# Editing a minibinder against a STAS/SEC14 domain-containing protein

The target is a STAS/SEC14 domain-containing protein from Sphingomonadaceae.

Target sequence: MSAESASRLGDVVVKRPNGDCLYTLHLSADGVILCTVVGFWEVADADRFLLDYARFIRSARGSQKPLRILVDLTDSNVMTQSLADRFATAHRELFREQDRRAYVVTTSLQSIQQKRAASYGHMKVFLDADAAYQWLLAPAED

Starting binder: GISEEEKKEVMKKLLKEVESHYKEKKKSLEKSESGLSEEEKEEILKEHLITTLNYAKDYLEEYDKNPGPDVKKLLDKQ

In silico complex, binder last:
């Protein structure tokens, strides 16, 4: 992927009307998609995010390499089951089996939700962001 | 397996997580500008509570089958 492709994929920062962060998307120098999720999401928040996420993913995939995504859930709230099901459906459309997704959590409920709702493909749950990032950079032998 | 006494202590910690997530969810809905009626907000809160209680039950079952240090670390953060 060329430097021009990297320049097209700008940071996404979405805030609530009151200025609080809702989510961010960024591409790291190592080619890792960095996603931060904040607070509790209603259906409209999730739908807005999924449009931005799909665009970000499609742009980042252009070099045919498997995607490597770190999702920071440490400031998020657990989604309702119906919203989690919407994400499970979206995951099957957005990702290939070789893509890796690492989820950083701080609560038991965040962990189990991701293991149930985001299990498609290669995903792992971590307590530590640095460990998650290093797993994403590791060779794809496993 | 874990003992019945440990199951009770783990569930107590999980229910504190459920309560914490519920309170944050309720606060978020009170601030929402989405145009939801009070009835719609109540239904979302009920669904959220059912969701988190089911996850708490699932987490305890996994811990009971495979008590491990990573699972315990998350519970001890409560």
């Amino acid at each position: 992927m060329s430097a021009e492709s990297a320049s097209r994929l700008g940071d996404v920062v979405v805030k609530r009307p009151n200025g609080d962060c809702l989510y961010t998307l960024h591409l790291s120098a190592d080619g890792v998609i960095l996603c931060t999720v904040v607070g509790f999401w209603e259906v409209a928040d999730a739908d807005r995010f999924l449009l931005d996420y799909a665009r970000f993913i499609r742009s980042a995939r252009g070099s045919q390499k498997p995607l490597r995504i770190l999702v920071d859930l440490t400031d998020s709230n657990v989604m309702t089951q119906s919203l989690a099901d919407r994400f499970a459906t979206a995951h099957r459309e957005l990702f290939r089996e070789q893509d890796r997704r690492a989820y950083v959590v701080t609560t038991s409920l965040q962990s189990i939700q991701q293991k149930r709702a985001a299990s498609y493909g290669h995903m792992k749950v971590f307590l530590d962001a640095d460990a998650a990032y290093q797993w994403l950079l590791a060779p794809a032998e496993d | 397996g874990i003992s019945e006494e440990e199951k009770k202590e783990v569930m107590k910690k999980l229910l504190k997580e459920v309560e914490s997530h519920y309170k944050e969810k309720k606060k978020s809905l009170e601030k929402s500008e989405s145009g939801l009626s009070e009835e719609e907000k109540e239904e979302i809160l009920k669904e959220h509570l059912i969701t988190t209680l089911n996850y708490a039950k699932d987490y305890l079952e996994e811990y009971d089958k495979n008590p491990g240090p990573d699972v315990k670390k998350l519970l001890d953060k409560q």

All structures here are computed, so every effect on binding is a prediction and not a measurement.

## 1. V18I, E47D and D58Y

Q: Up, down or flat: where do V18I, E47D and D58Y take binding?

A: Far down, in the prediction, so the starting binder remains the template, our best design so far. The shorter Asp47 loses Glu47's hydrogen bonds to target Ser82, and Tyr58 trades a salt bridge with target Arg116 for packing. Ile18, like valine, only grazes the target, making the polar losses the likelier cause.

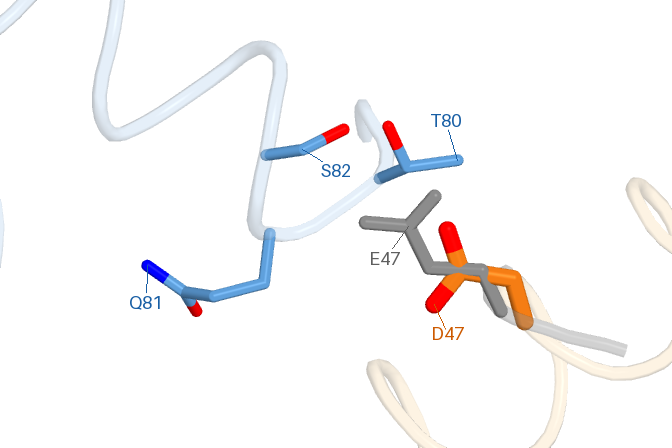
E47D near target Thr80, Gln81 and Ser82, with the old side chain gray, the new one orange and the target's residues blue. These views use one predicted model apiece and draw its polar contacts as dashes; the text counts only contacts that most of the models share.

## 2. I44T, E47Y and L75V

Q: Do I44T, E47Y and L75V improve binding?

A: No, a large regression is predicted. Tyr47 keeps neither the packing against target Thr80 nor the hydrogen bonds to Ser82. Binder positions 44 and 75 have little contact to lose, which points toward the missing glutamate without proving it responsible.

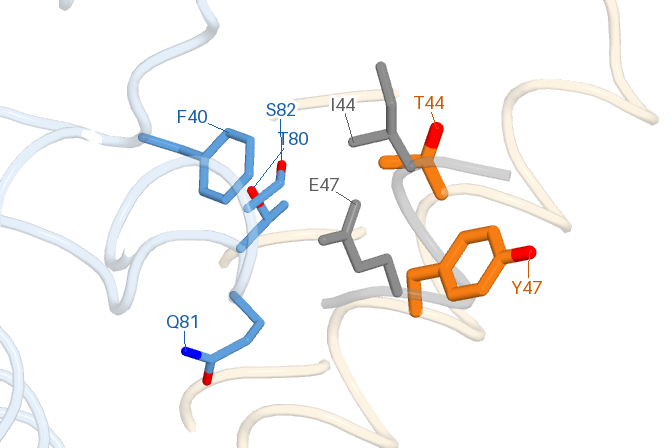
E47Y and I44T near target Phe40, Thr80, Gln81 and Ser82.

## 3. E24K, H48L and Q78N

Q: Should we expect the E24K, H48L, Q78N mutant to keep, gain or lose binding?

A: It is expected to keep it, and the template stays. Leu48 cannot make His48's hydrogen bonds to target Asn77 and the Val78 backbone, while Lys24 and Asn78 merely brush the target. A new salt bridge from binder Lys25 to target Glu42 may compensate, or those bonds may be dispensable.

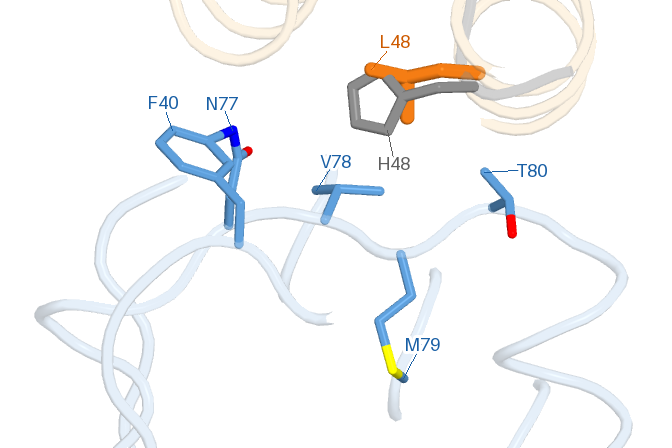
H48L among target Phe40 and Asn77 through Thr80.

## 4. S28W and T51H

Q: Does the S28W, T51H mutant hold the target more tightly?

A: Seemingly not; its modelled grip loosens. Trp28 adds packing against target Phe40 and Glu42, but binder Ser32 loses its hydrogen bond to that glutamate. His51 bonds to the target backbone at Met79, where threonine uses Gln81. The larger side chains may disturb more than they add.

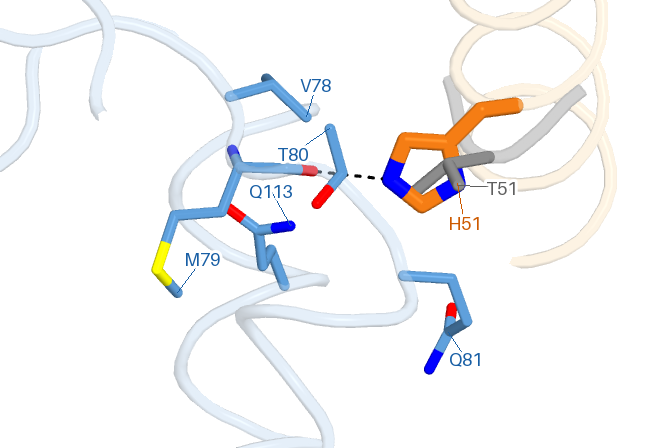
T51H beside target Met79, Thr80 and Gln81.

## 5. E17W and Y55E

Q: Could you tell me whether E17W and Y55E improve affinity?

A: No, predicted affinity drops steeply. In the template, Glu17 hydrogen-bonds to the backbone of target Ser108 and Leu109, while Tyr55 covers target Val78 and Ile112 and bonds to Gln81 and Gln113. The mutant cannot be placed reliably, so its contacts are unknown. Plausibly, tryptophan cannot stand in for a carboxylate, and a charge suits the partly hydrophobic tyrosine site poorly.

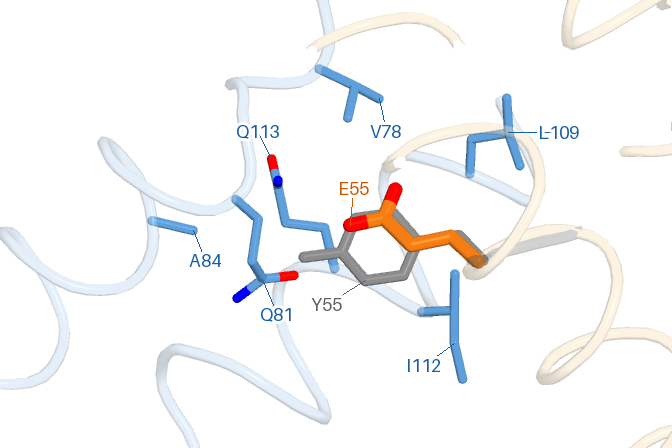
Y55E laid onto the template's pose, near target Val78, Gln81, Ile112 and Gln113.

## 6. E24K, H48D and Y59V

Q: Following E24K, H48D and Y59V, how does the binder compare with the template?

A: It is predicted to bind better and becomes the template. Val59 packs against target Ser108 and Ile112 as tyrosine does, with less bulk. Lys24 reaches target Phe40, while Asp48 gives up histidine's contacts. Binder Glu62 and Asp70 now meet target Ile112 and Leu127, respectively. Perhaps valine lets this side settle closer, though no edit can take sole credit.

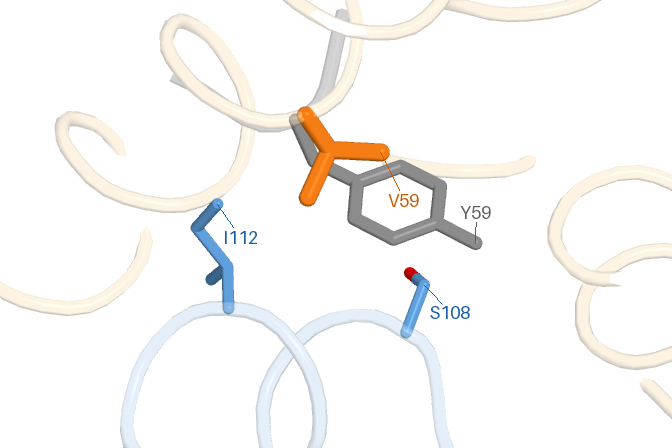
Y59V against target Ser108 and Ile112.

## 7. E17Y, E62A and D70L

Q: Up, down or flat: what do E17Y, E62A and D70L do to binding?

A: Sharply down, by computation, with no trustworthy bound arrangement. The edits remove Glu17's hydrogen bonds to target Ser108 and Leu109, and replace residues resting on target Ile112 and Leu127. An aromatic at binder position 17 again accompanies an uncertain pose, making it the leading suspect.

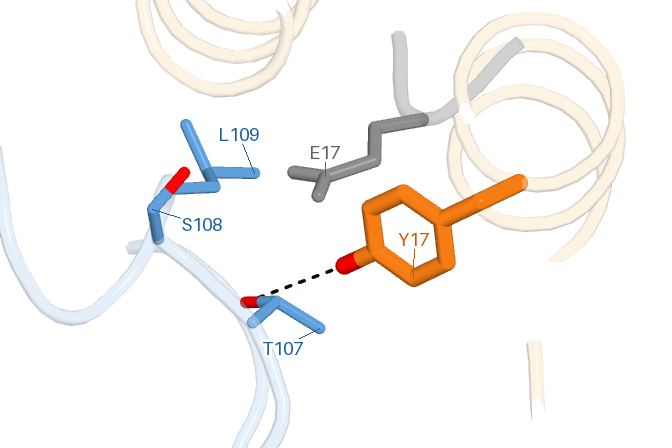
E17Y near target Thr107, Ser108 and Leu109.

## 8. K25M, L75H and Q78Y

Q: Is the K25M, L75H, Q78Y mutant an improvement?

A: No, it is a major predicted regression. Tyr78 gains a hydrogen bond to the backbone of target Thr106, while His75 loses leucine's faint contact with target Ser108. Met25 stays against target Phe40, but binder His21, Lys24 and Ser28 come away from it. Uncovering that ring may outweigh the new bond.

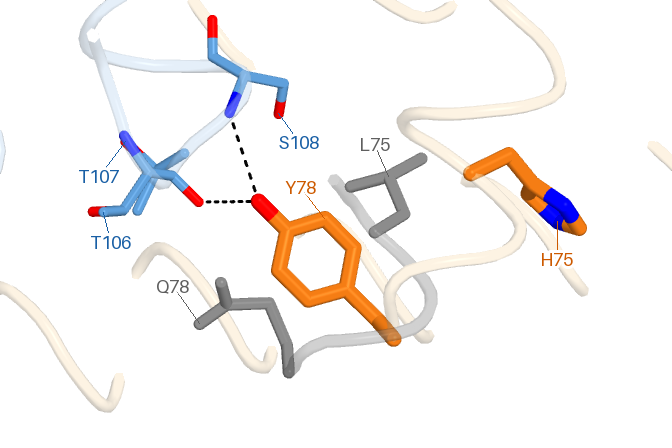
Q78Y and L75H near target Thr106, Thr107 and Ser108.

## 9. K24E and G68D

Q: With K24E and G68D, is binding kept, gained or lost?

A: A gain is expected, and both edits enter the template. The restored Glu24 keeps the packing against target Phe40 and adds a hydrogen bond to Asn77. Asp68, in a binder loop, just reaches target Lys115, where opposite charges may help. Binder Ser32 and Ser34 also gain hydrogen bonds to target Glu42.

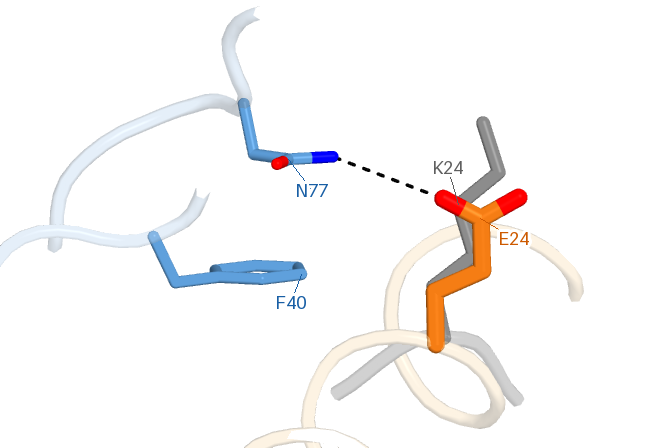
K24E beside target Phe40 and Asn77.

## 10. E17T and E47H

Q: Do E17T and E47H tighten the binder's hold?

A: Apparently not; the predicted hold weakens. Thr17 still lies against target Thr107 and Leu109 but lacks glutamate's hydrogen bonds, and His47 lets go of target Thr80 and Ser82. Both glutamates sit near the starts of target helices, where exposed backbone amides generally welcome a negative charge.

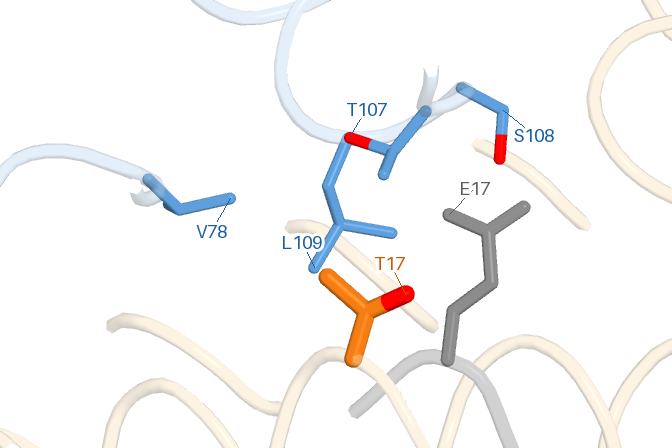
E17T near target Val78, Thr107, Ser108 and Leu109.

## 11. H21W, K25W and L74T

Q: Would you say that H21W, K25W and L74T improve affinity?

A: No, computed affinity falls a long way. Both tryptophans retain the earlier packing, Trp21 bonds to the backbone of target Val78, and Thr74 bonds to target Ser108. However, Thr74 leaves target Thr106, and binder Glu47 loses target Thr80 and the Ser82 backbone. The contacts do not readily explain so large a fall.

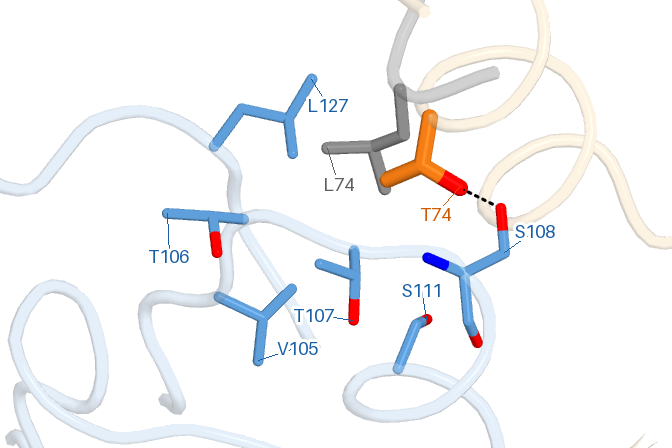
L74T among target Val105 through Ser108, Ser111 and Leu127.

## 12. V18I and Y55H

Q: After V18I and Y55H, how does binding compare with the template's?

A: It is comparable in the model, and neither edit is kept. His55 preserves packing against target Ile112 and a hydrogen bond to Gln113, while losing Val78 and Gln81, so a smaller ring seems sufficient. Ile18 again only grazes target Leu109, suggesting it is a bystander in mutant 1.

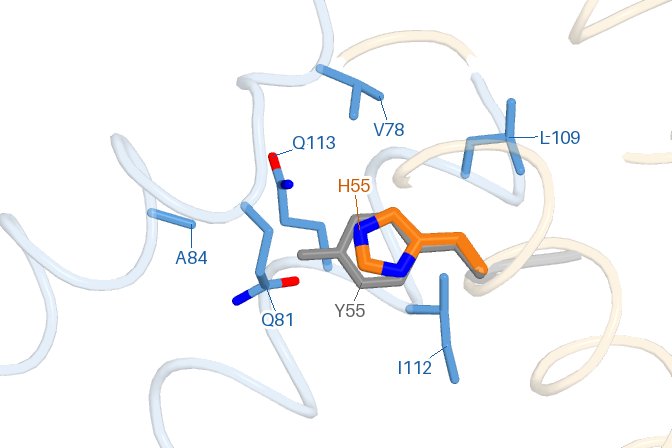
Y55H near target Val78, Gln81, Ile112 and Gln113.

## 13. E47R and L74I

Q: Up, down or flat: how do E47R and L74I affect binding?

A: Down by a wide predicted margin. Ile74 touches the same target residues as leucine, whereas Arg47 loses target Thr80 and Ser82, and the binder's loop serines release target Glu42. Charge reversal beside the start of a helix is the likelier problem, although isoleucine's branching could also strain the binder's third helix.

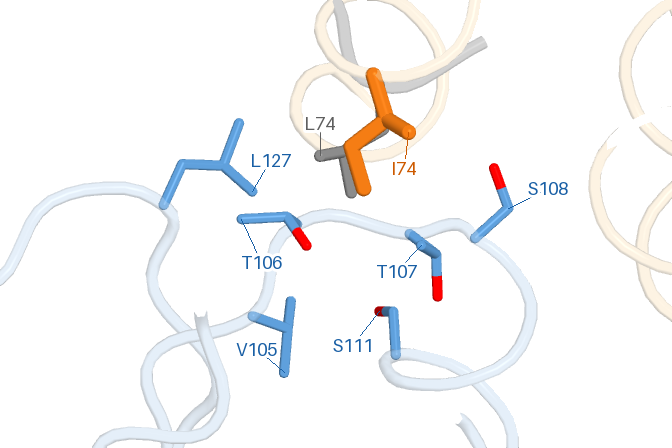
L74I among target Val105 through Ser108, Ser111 and Leu127.

## 14. S34K and V59I

Q: Do S34K and V59I represent an improvement?

A: No; predicted binding is neither better nor worse, so the template stands. Lys34 replaces a hydrogen bond to target Glu42 with a salt bridge, and Ile59 extends its packing to target Leu109. Losses may cancel these gains: binder Ser32 releases Glu42, and Glu47 loses target Thr80 and the Ser82 backbone.

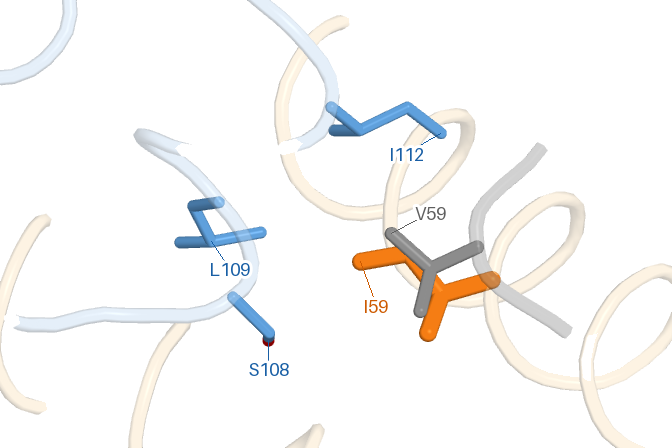
V59I against target Ser108, Leu109 and Ile112.

## 15. H21R and L74G

Q: Is the H21R, L74G mutant likely to keep, gain or lose binding?

A: It is expected to lose a great deal, and its position on the target is uncertain. In the template, His21 rests against target Phe40, Asn77 and Val78, and Leu74 against target Thr106 through Ser108 and Leu127. Glycine removes a hydrophobic side chain and tends to destabilize helices, while arginine may fit the histidine site poorly.

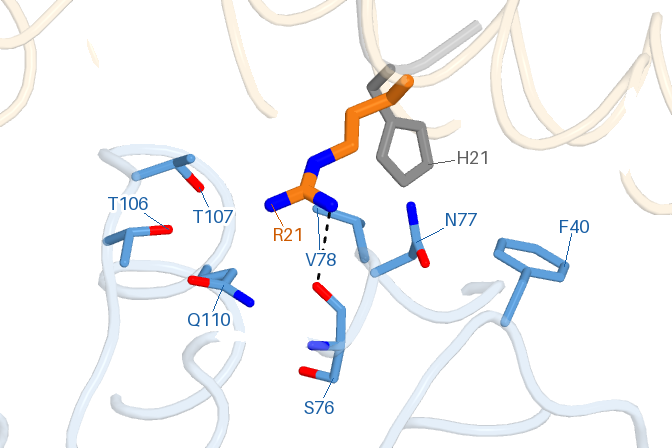
H21R near target Phe40, Asn77, Val78 and Thr107.

## 16. K25A and D48H

Q: Does the K25A, D48H mutant grip more tightly?

A: Seemingly yes, by prediction, and it becomes the template. The restored His48 packs against target Phe40 and hydrogen-bonds to Asn77 and the Val78 backbone. Ala25 still touches Phe40, while binder His21 leaves that ring and bonds to target Asn77 and Thr107. Since mutants 3 and 6 manage without His48, its value may depend on neighbors such as Ala25.

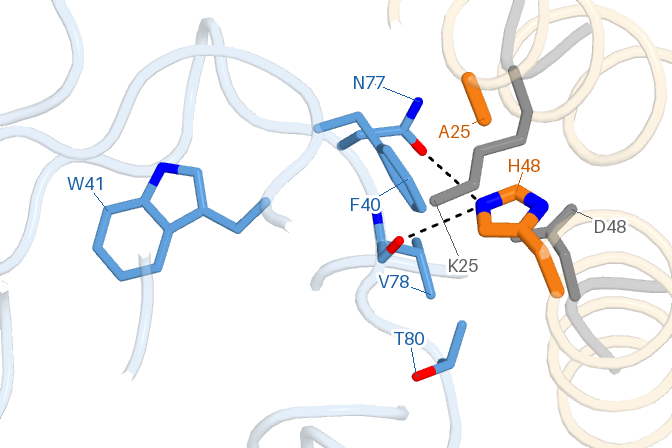
D48H and K25A near target Phe40, Trp41, Asn77, Val78 and Thr80.

## 17. L14F, A56Q and L75F

Q: Can you tell me whether L14F, A56Q and L75F raise affinity?

A: No, modelled affinity drops. Phe14 and Phe75 gain packing against target Leu109 and Ser108, respectively, while Gln56 finds no lasting partner. Binder His21, Thr52 and Tyr55 all lose their packing against target Val78, suggesting that bulk at the edges shifts the center of the interface.

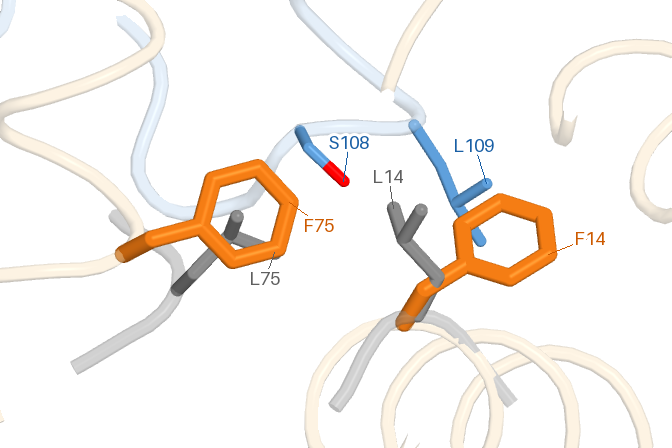
L14F and L75F beside target Ser108 and Leu109.

## 18. E17D and E62N

Q: Following E17D and E62N, how does the mutant compare with the template?

A: It is predicted to bind comparably and is not carried forward. Asp17 packs against target Thr107 and Leu109 without glutamate's hydrogen bonds, and Asn62 gives up a salt bridge to target Arg116. Those bonds appear dispensable here; a compact, negative residue at position 17 may be enough.

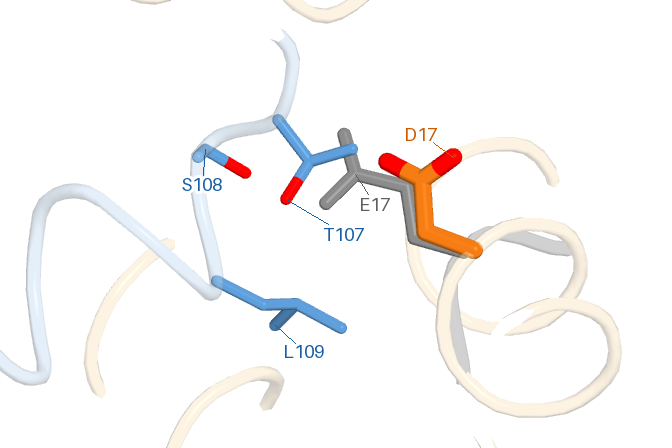
E17D near target Thr107, Ser108 and Leu109.

## 19. L29T and Y55Q

Q: Up, down or flat: where do L29T and Y55Q leave binding?

A: Flat, in the prediction, so the template is unchanged. Thr29 keeps target Phe40 but loses Glu42, and Gln55 retains only the packing against target Ile112. A new salt bridge between binder Asp68 and target Lys115 may offset the losses.

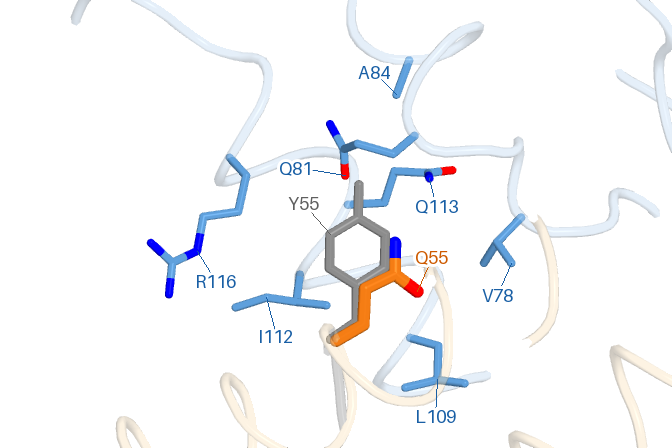
Y55Q near target Val78, Gln81, Ile112 and Gln113.

## What this target wants from a binder

The best design is mutant 16, predicted to bind far better than the start. It carries K25A, Y59V and G68D, with Glu24 and His48 back as they began.

Final sequence: GISEEEKKEVMKKLLKEVESHYKEAKKSLEKSESGLSEEEKEEILKEHLITTLNYAKDVLEEYDKNPDPDVKKLLDKQ

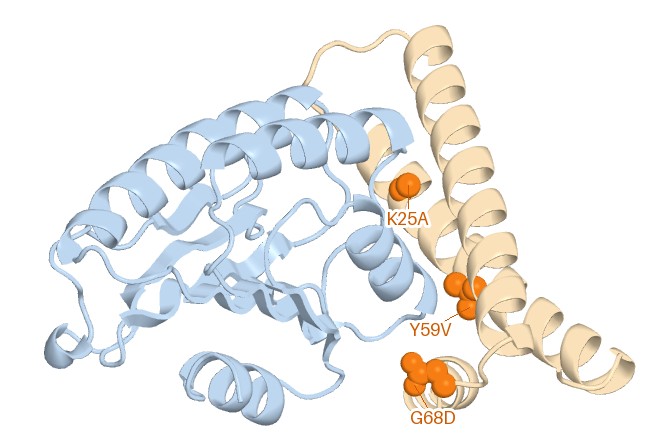
The final complex, with the target pale blue, the binder pale orange and the side chains that differ from the start as orange spheres.

The predictions favor acidic side chains near the starts of two target helices: Glu47 at target Ser82, and glutamate or aspartate at position 17 beside target Leu109. Every mutant replacing Glu47 fares worse, even with aspartate. Between these sites, the favored design sets His21 and His48 against target Asn77 and Val78, and Thr51 against target Thr80 and Gln81, though His48 is replaceable in some settings.

They also favor modest hydrophobic packing: Ala25 and its neighbors around target Phe40, valine or isoleucine at 59 against target Ile112, and Leu74 against target Leu127. Binder position 55 accepts tyrosine, histidine or glutamine, all of which touch Ile112. The binder's acidic residues at 58, 62 and 68 complement target Lys115 and Arg116, although Glu62 appears optional.

The predictions disfavor mutants with aromatics at 17, tryptophan or arginine at 21, glutamate at 55, or replacements for Leu74 or Leu75. Because the edits come in groups, each of these preferences is an inference. Throughout, a new contact is no guarantee of better predicted binding, especially when established contacts are lost with it.